Side-chain edits in a helical minibinder against a Capsulimonas glycosyl transferase

The target is a glycosyl transferase from Capsulimonas, possibly a single domain of it, with this sequence: MSLSSTASWRLSVLMPVYNEEGTVAQIIQDVLAVPLDLELIVVDDGSTDLTASILHALPADPGDRLKIIYAPRNAGKGAAIRIALSHATGDVVVVQDADREYDPMDFVPMLDQIKAGAVVVYGTRLSPEALRLNQEGDHDKFYLARRLLPILTNVLYGTSITDEATCYKMFRREVLLSIPLRCERFDFCPEVTAKIARRGYRIVEIPIHYHSRTAAEGKKIGWRDAKDAVWALLKFRFFN

The starting binder has 76 residues: DKEEEVEEMKEEILDDVEPAARKLREKFLKLEREIEEGGDDPEEKFEELYGDALDTVEFMFAQVDIYIEFVEELKE

Here is the predicted structure of the unmutated complex.
């Protein structure tokens, strides 16, 4: 594989959006304020709340760095990411959820790893360094539940990651484009990780800032969701 | 010392989970070698292994439920 040697590193931020009327305007501002050469590609995945009207009402970006795409109906986070990727022009891509749980300033140290030679960089919420950064202990009752997928991934694929479900996944664009992604719903994270690892790419992790939304977070670690992720990790070990 | 007790329980749970995951990995590597040596259709072999993987993950989640209950009881 030939890695790009460009003198400047442009970042394409891929933002899937579904029913985030409370946060979408601010997270767009947060991303556009990052001191990087970037573009932001927002895909409204058929929102049914005020999200679309808020997006239509945004002021024009002076740098013309913002592109907003409106899907006609909800097809899922994975589908929205794939649409955003098809419009990306940067050397590097990163996923950004619209809920403001993640801090876009972390793109800076993530991109530094790409500039230093990394091909795939994940921001981790769960490493000892990340816990210290966010002034969190590892005694939250759901900590081990969050660790199960990374543990299984590491066992199955020989990786050494601490966080598989992180939205902060950064890739050299050419690498991500070379991977046949099939996901449409919530299975993007296990699919992309499995396919990256199976192809021998090393995943570099760095600690990132993370602020979970309210108590609803705890109910997102259900057995049903885990079964789907396990299926994806097992399936893509052997199939494309 | 609640933090020490949580850390000890975390280690005990991982001591049960890690061997189960390692055993599943050995089955995966064995299957991969059989397929590379011109074995059966990978999809058929995968179905056989999938049941083992689900059992392993169910066991892992049962262990995590024990941890969750332990932490909840310490906070009461």
């Amino acid at each position: 594989m030939s890695l790009s040697s460009t003198a400047s590193w442009r970042l394409s931020v891929l933002m899937p959006v579904y029913n985030e009327e409370g946060t979408v305007a601010q997270i767009i501002q947060d991303v556009l304020a990052v001191p990087l050469d970037l573009e932001l590609i927002v895909v409204d995945d058929g929102s049914t709340d005020l999200t679309a009207s808020i997006l239509h009402a945004l002021p024009a970006d002076p740098g013309d760095r913002l592109k907003i795409i409106y899907a006609p109906r909800n097809a899922g986070k994975g589908a929205a990411i794939r649409i955003a990727l098809s419009h990306a022009t940067g050397d590097v891509v990163v996923v950004q959820d619209a809920d403001r749980e993640y801090d876009p300033m972390d793109f800076v140290p993530m991109l530094d790893q790409i500039k230093a030679g990394a091909v795939v960089v994940y921001g981790t919420r769960l490493s000892p360094e990340a816990l210290r950064l966010n002034q969190e202990g590892d005694h939250d009752k759901f900590y081990l539940a969050r660790r199960l997928l990374p543990i299984l991934t590491n066992v199955l694929y020989g990786t050494s990651i601490t966080d598989e479900a992180t939205c902060y996944k950064m890739f050299r664009r050419e690498v991500l484009l070379s991977i046949p992604l099939r996901c449409e719903r919530f299975d993007f994270c296990p699919e992309v990780t499995a396919k990256i690892a199976r192809r021998g790419y090393r995943i570099v992790e760095i600690p990132i800032h993370y602020h979970s939304r309210t108590a609803a977070e705890g109910k997102k670690i259900g057995w049903r969701d885990a079964k789907d992720a396990v299926w994806a990790l097992l399936k893509f070990r052997f199939f494309n | 010392d609640k933090e020490e007790e949580v850390e000890e329980m975390k280690e005990e749970i991982l001591d049960d989970v890690e061997p189960a995951a390692r055993k599943l990995r050995e089955k995966f590597l064995k299957l991969e070698r059989e397929i590379e040596e011109g074995g059966d259709d990978p999809e058929e072999k995968f179905e056989e292994l999938y049941g083992d993987a689900l059992d392993t993950v169910e066991f892992m989640f049962a262990q995590v439920d024990i941890y969750i209950e332990f932490v909840e009881e310490l906070k009461e």

The site is a largely hydrophobic helical surface. The target's Leu144, Leu148 and Val155 line one stretch, and its Trp223, Val230, Trp231, Leu234 and Phe238 line another. At one end lies a polar loop carrying Asp138, His139 and Lys141, and at the other lies Arg237. The binder lays two helices across this surface. Below, residues numbered up to 76 are the binder's, and all higher numbers are the target's.

Every structure and outcome here is computed, and only experiment could confirm the effects on binding. Each mutant is made from the best design so far, called the incumbent, and is compared with it.

Mutant 1. Changing arginine 22 to glutamate and valine 57 to glutamine is computed to be unfavorable. Position 22, in the first helix, only grazes the target's Val155 with either side chain. Val57, in the second helix, rests against the target's Trp223 and Val230, and glutamine keeps these neighbors while also reaching Ala226. Placing a polar amide among nonpolar groups may cost more than the added contact returns, although the charge reversal at 22 could also contribute. The starting design remains the incumbent.

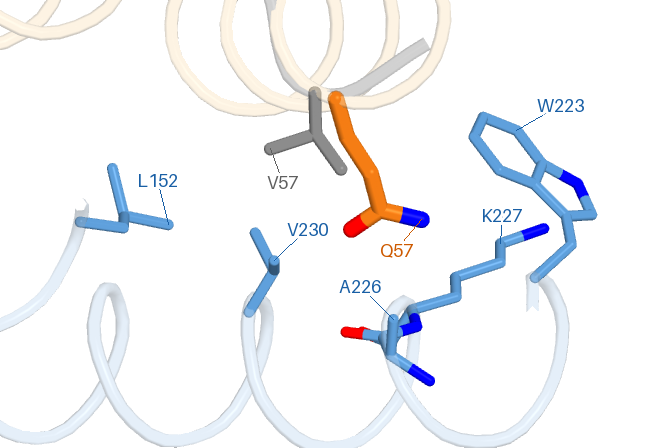
Valine 57 to glutamine beside the target's Trp223, Ala226 and Val230, with the old side chain gray, the new one orange and target residues blue. Dashes in these pictures mark polar contacts in a single prediction; the description keeps to bonds found in a majority of the models.

Mutant 2. With glutamate 3 changed to serine, the design ranks about level with the incumbent. Glu3, near the start of the first helix, lies against the target's His139, and the shorter serine forms a hydrogen bond to that histidine instead. One modest interaction at the edge of the site seems to substitute for another, and Glu3 stays.

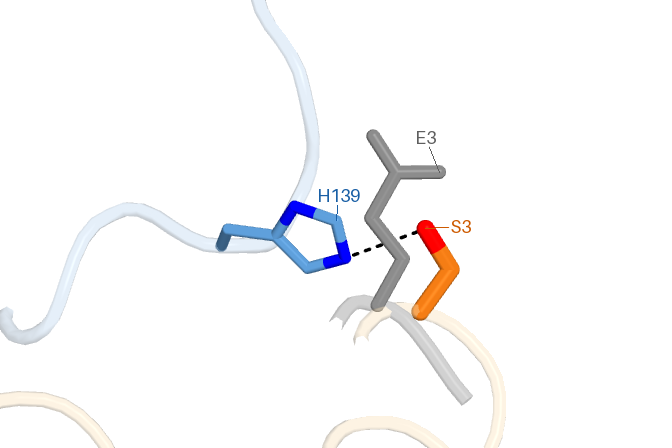
Glutamate 3 to serine, next to the target's His139.

Mutant 3. The pairing of alanine 21 to leucine with leucine 29 to asparagine scores below the incumbent. In the first helix, Ala21 sits against the target's Val155, whereas Leu29 makes no consistent contact. The mutant cannot be placed reliably on the target, so its contacts are unknown. Leucine may be too large for the space alanine occupies, or asparagine, a poor helix former, may unsettle the helix. Neither edit is kept.

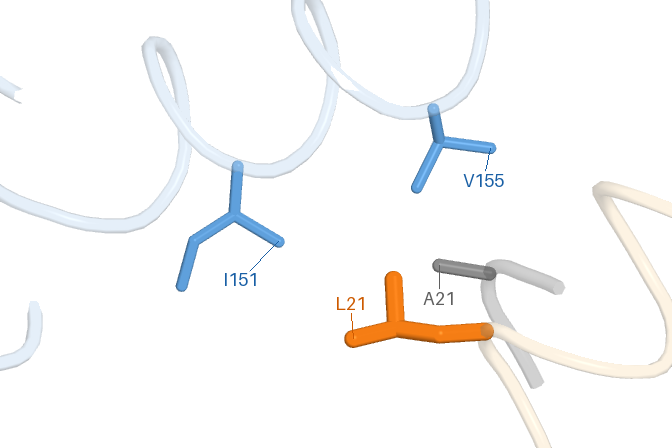
Alanine 21 to leucine, near the target's Ile151 and Val155.

Mutant 4. Combining valine 6 to asparagine with methionine 60 to leucine ranks far worse. In the incumbent, Val6 of the first helix touches the target's His139, and Met60 of the second lies on Leu148. Again the predicted arrangement is too uncertain to read. Asparagine gives up a nonpolar surface, and branched leucine may fit where flexible methionine does only with strain, but either could be responsible. Both edits are discarded.

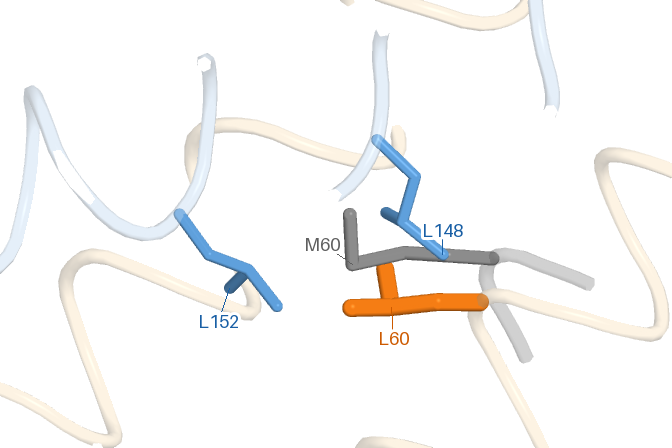
Methionine 60 to leucine, with the target's Leu148 and Leu152.

Mutant 5. Valine 6 to isoleucine, together with glutamate 58 to lysine, is computed to be strongly favorable. Both positions keep their partners: Ile6 meets the target's His139, and Lys58, in the second helix, lies along Trp223. Elsewhere, the binder's Val17 comes into contact with Leu148. Isoleucine offers a little more nonpolar surface, and lysine may suit the electron-rich tryptophan ring better than a carboxylate does. The credit cannot be divided between them. This mutant becomes the incumbent, carrying both edits forward.

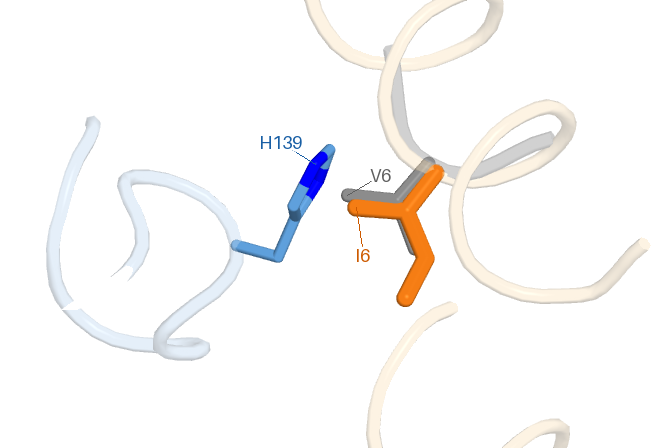
Valine 6 to isoleucine, against the target's His139.

Mutant 6. Changing phenylalanine 61 to tyrosine leaves the ranking essentially unchanged. This second-helix ring sits among the target's Leu148, Ile221, Gly222, Trp223 and Ala226, and tyrosine touches the same set. The binder's Leu24 also picks up Leu156. The added hydroxyl appears to be accommodated without finding a useful partner, so the incumbent keeps Phe61.

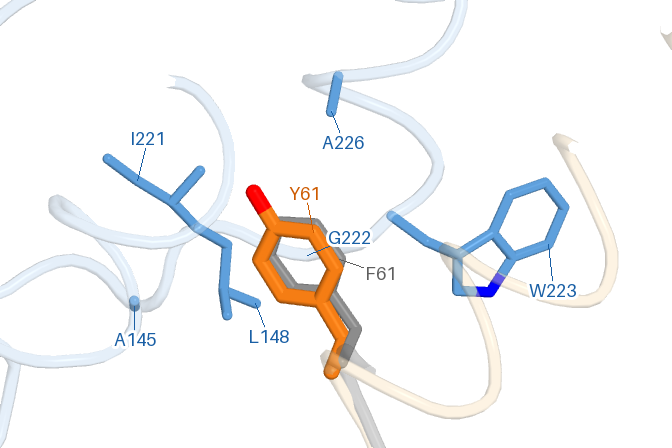
Phenylalanine 61 to tyrosine, among the target's Leu148, Ile221, Gly222, Trp223 and Ala226.

Mutant 7. The double edit of tyrosine 50 to phenylalanine and tyrosine 67 to phenylalanine ranks worse. Both lie in the second helix. Phe50 retains the contact with the target's Trp231 and adds Leu234, while Phe67 stays against Lys141 and Leu144. Since no packing partner is lost, these contacts do not explain the decline. One or both hydroxyls may be useful where the interface meets water or polar groups, and both tyrosines are retained.

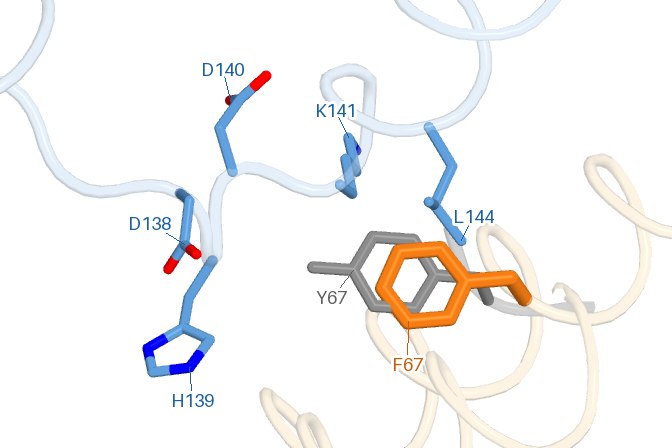
Tyrosine 67 to phenylalanine, beside the target's loop from Asp138 to Lys141 and its Leu144.

Mutant 8. Isoleucine 6 to methionine, paired with glutamate 72 to aspartate, is computed to be roughly neutral. Methionine covers the target's His139 as isoleucine does. Near the end of the second helix, Asp72 preserves both the packing and the salt bridge that Glu72 makes with Lys141. Each edit conserves the chemistry of its position, and the flexible target lysine can probably adjust to a shorter acid. The incumbent stands.

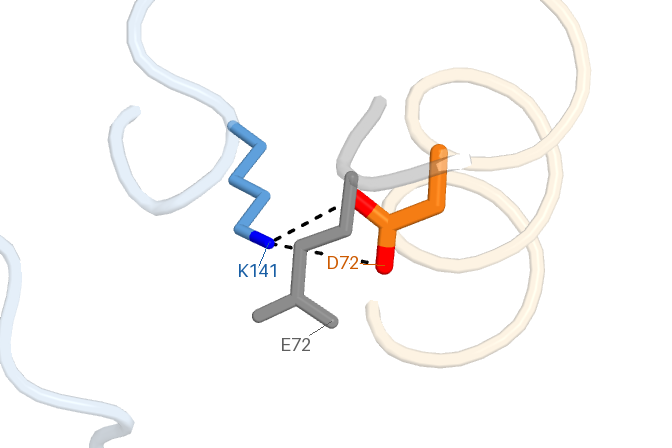
Glutamate 72 to aspartate, facing the target's Lys141.

Mutant 9. On its own, glutamate 32 to aspartate scores far below the incumbent. Glu32, in the first helix, forms a salt bridge with the target's Arg237 and also leans on Phe238. Aspartate keeps the bridge but loses the aromatic contact. Farther away, the binder's Val17 leaves Leu148 and its Phe46 leaves Trp231 and Lys235, although Val57 gains Leu152. A plausible reading is that the shorter acid reaches the arginine only by shifting the binder, so that length matters here as well as charge. Glu32 stays.

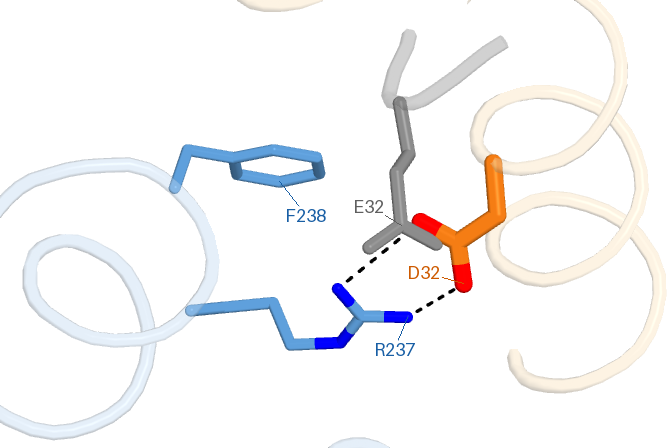
Glutamate 32 to aspartate, with the target's Arg237 and Phe238.

Mutant 10. The edit of isoleucine 35 to leucine makes no appreciable difference to the ranking. Either isomer, placed late in the first helix, rests on the target's Phe238. This contact seems indifferent to where the hydrophobic side chain branches, and the incumbent is unchanged.

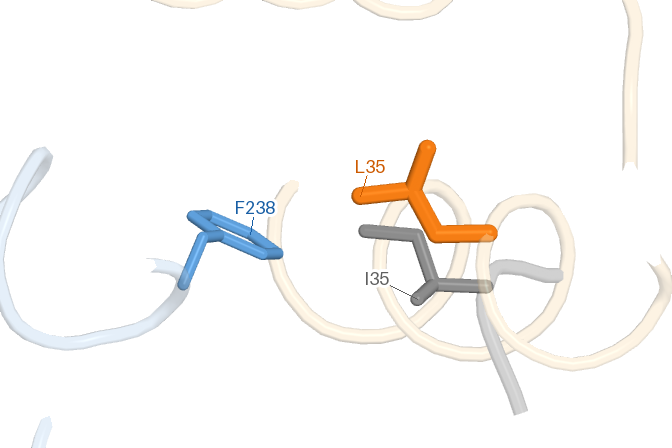
Isoleucine 35 to leucine, on the target's Phe238.

Mutant 11. Changing arginine 25 to lysine and isoleucine 68 to glutamate ranks better. In the incumbent's first helix, Arg25 simply lies against the target's Val155. Lysine adds contact with Leu156 and donates a hydrogen bond to the Val155 backbone, a bond that arginine also makes in the starting model. In the second helix, Ile68 touches Lys141 and Phe142, whereas glutamate keeps Phe142 and forms a salt bridge with Lys220. The binder's Phe61 gains Ala145, while Phe46 loses Phe239 and Glu72 no longer packs against Lys141, though their charges still pair. An acid plausibly suits this lysine-flanked spot, but the gain may come from either edit. Both pass into the new incumbent.

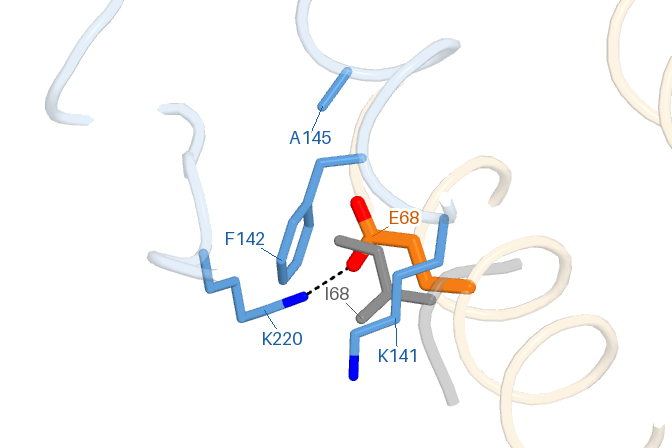
Isoleucine 68 to glutamate, near the target's Lys141, Phe142 and Lys220.

Mutant 12. A design carrying leucine 31 to tyrosine and phenylalanine 61 to methionine scores about the same as the incumbent. Tyr31, in the first helix, meets the target's Phe238 as leucine does. Met61 holds Trp223 and Ala226 but gives up Ala145, Leu148, Ile221 and Gly222. Other contacts shift in both directions: for example, the binder's Tyr50 gains Val230 and Leu54 gains Trp223, while Val17 loses Leu148 and Ile35 loses Phe238. Redistributed packing may offset the missing ring. Neither edit is adopted.

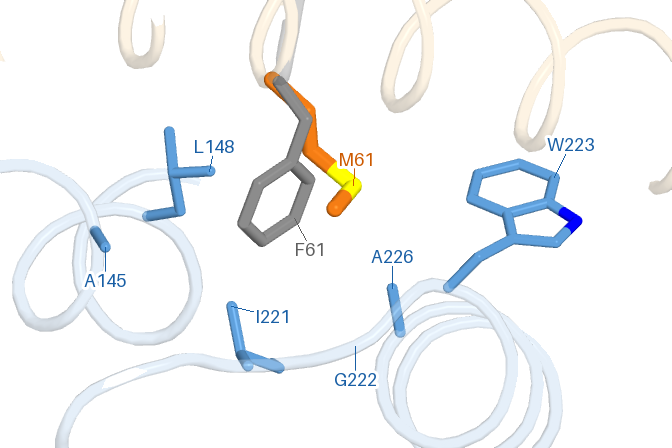
Phenylalanine 61 to methionine, with the target's Ala145, Leu148, Trp223 and Ala226.

Mutant 13. Arginine 22 to phenylalanine, made alongside lysine 58 to tyrosine, is computed to be unfavorable. Phe22 makes fuller contact with the target's Val155 than arginine does, and Tyr58 takes the place of lysine on Trp223. The binder's Phe46 regains Phe239, while Phe61 loses Ala145. These small changes do not clearly account for the result. The pair removes positive charge and puts rings at what may be partly exposed positions, either of which could be costly. The incumbent keeps Arg22 and Lys58.

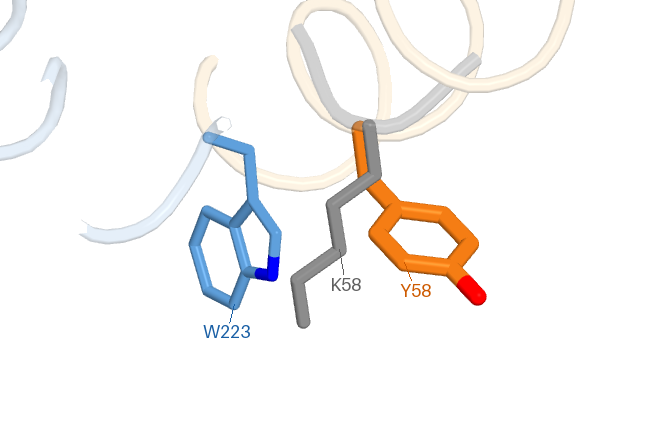
Lysine 58 to tyrosine, against the target's Trp223.

Mutant 14. With lysine 58 changed to arginine and glutamate 72 to lysine, the design ranks far worse. Arg58 still lies on the target's Trp223, but Lys72 abandons the salt bridge with Lys141 and finds no lasting partner. The binder's Glu3 also loses His139, and its Leu54 loses Lys227. Turning an attractive charge pair into a repulsive one is the likelier cause, consistent with the tolerance of aspartate at 72, although arginine is not tested alone. Both edits are dropped.

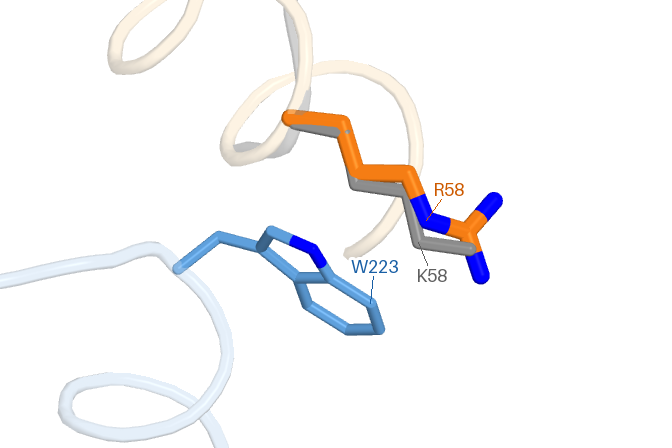
Lysine 58 to arginine, alongside the target's Trp223.

Mutant 15. The single edit of phenylalanine 28 to alanine scores above the incumbent. Phe28, in the first helix, presses against the target's Leu156, Leu234, Arg237 and Phe238, whereas alanine only brushes Leu234, Arg237 and Phe238. The surrounding binder residues rearrange: Leu24 reaches Leu234, Leu49 reaches Trp231, and Phe46 moves from Trp231, Leu234 and Lys235 to Phe239. The ring may have been crowding this region, so that its removal lets the neighbors settle more comfortably. A residue with many contacts is not necessarily the best occupant of its position. Ala28 is kept.

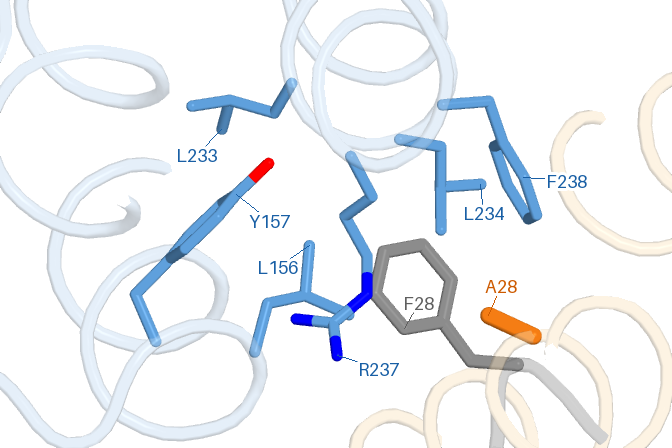
Phenylalanine 28 to alanine, near the target's Leu156, Leu234, Arg237 and Phe238.

Mutant 15 is the best design overall. It carries Ile6, Lys25, Ala28, Lys58 and Glu68, ranks far better than the starting binder, and has a confidently predicted interface. Its sequence is: DKEEEIEEMKEEILDDVEPAARKLKEKALKLEREIEEGGDDPEEKFEELYGDALDTVKFMFAQVDIYEEFVEELKE

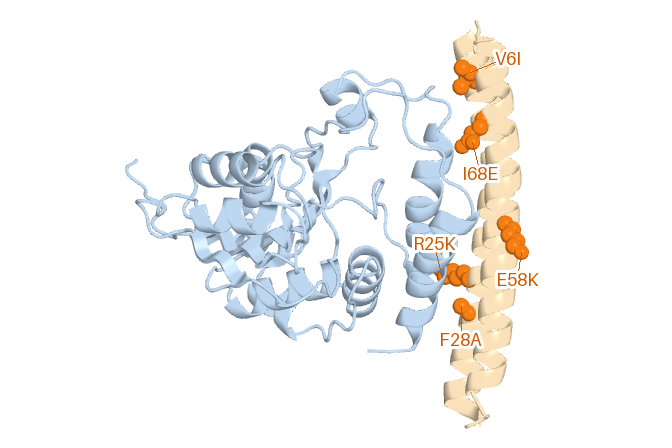
The final complex, with the target pale blue, the binder pale orange and the side chains that differ from the start shown as orange spheres.

Against this target, the predictions favor a fitted hydrophobic face bordered by complementary charges. The binder's Ile13, Leu14, Val17, Met60 and Val64 cover the target's Leu144 and Leu148, while Leu54, Val57 and Phe61 gather around Trp223. Leu24, Leu31, Ile35, Phe46, Leu49 and Tyr50 cover the patch formed by Trp231, Leu234 and Phe238. Position 28 is better as alanine than as phenylalanine, whereas positions 35 and 61 tolerate close relatives. The best model has a nonpolar side chain at 6 against His139, lysine at 25 on the Val155 backbone, and lysine at 58 along Trp223, though each of these was tested only in a pair.

At the rim, the predictions favor glutamate at 32 for the target's Arg237 and an acid at 72 for Lys141. The final model also pairs the binder's Asp65 and Glu68 with Lys220, and its Lys10 with Asp138. The clearest change to avoid is shortening Glu32 to aspartate. Paired edits also argue, less certainly, against a positive charge at 72, polar amides at 6 or 57, leucine at 21 or 60, aromatic rings at 22 and 58 together, and removing the hydroxyls from both Tyr50 and Tyr67.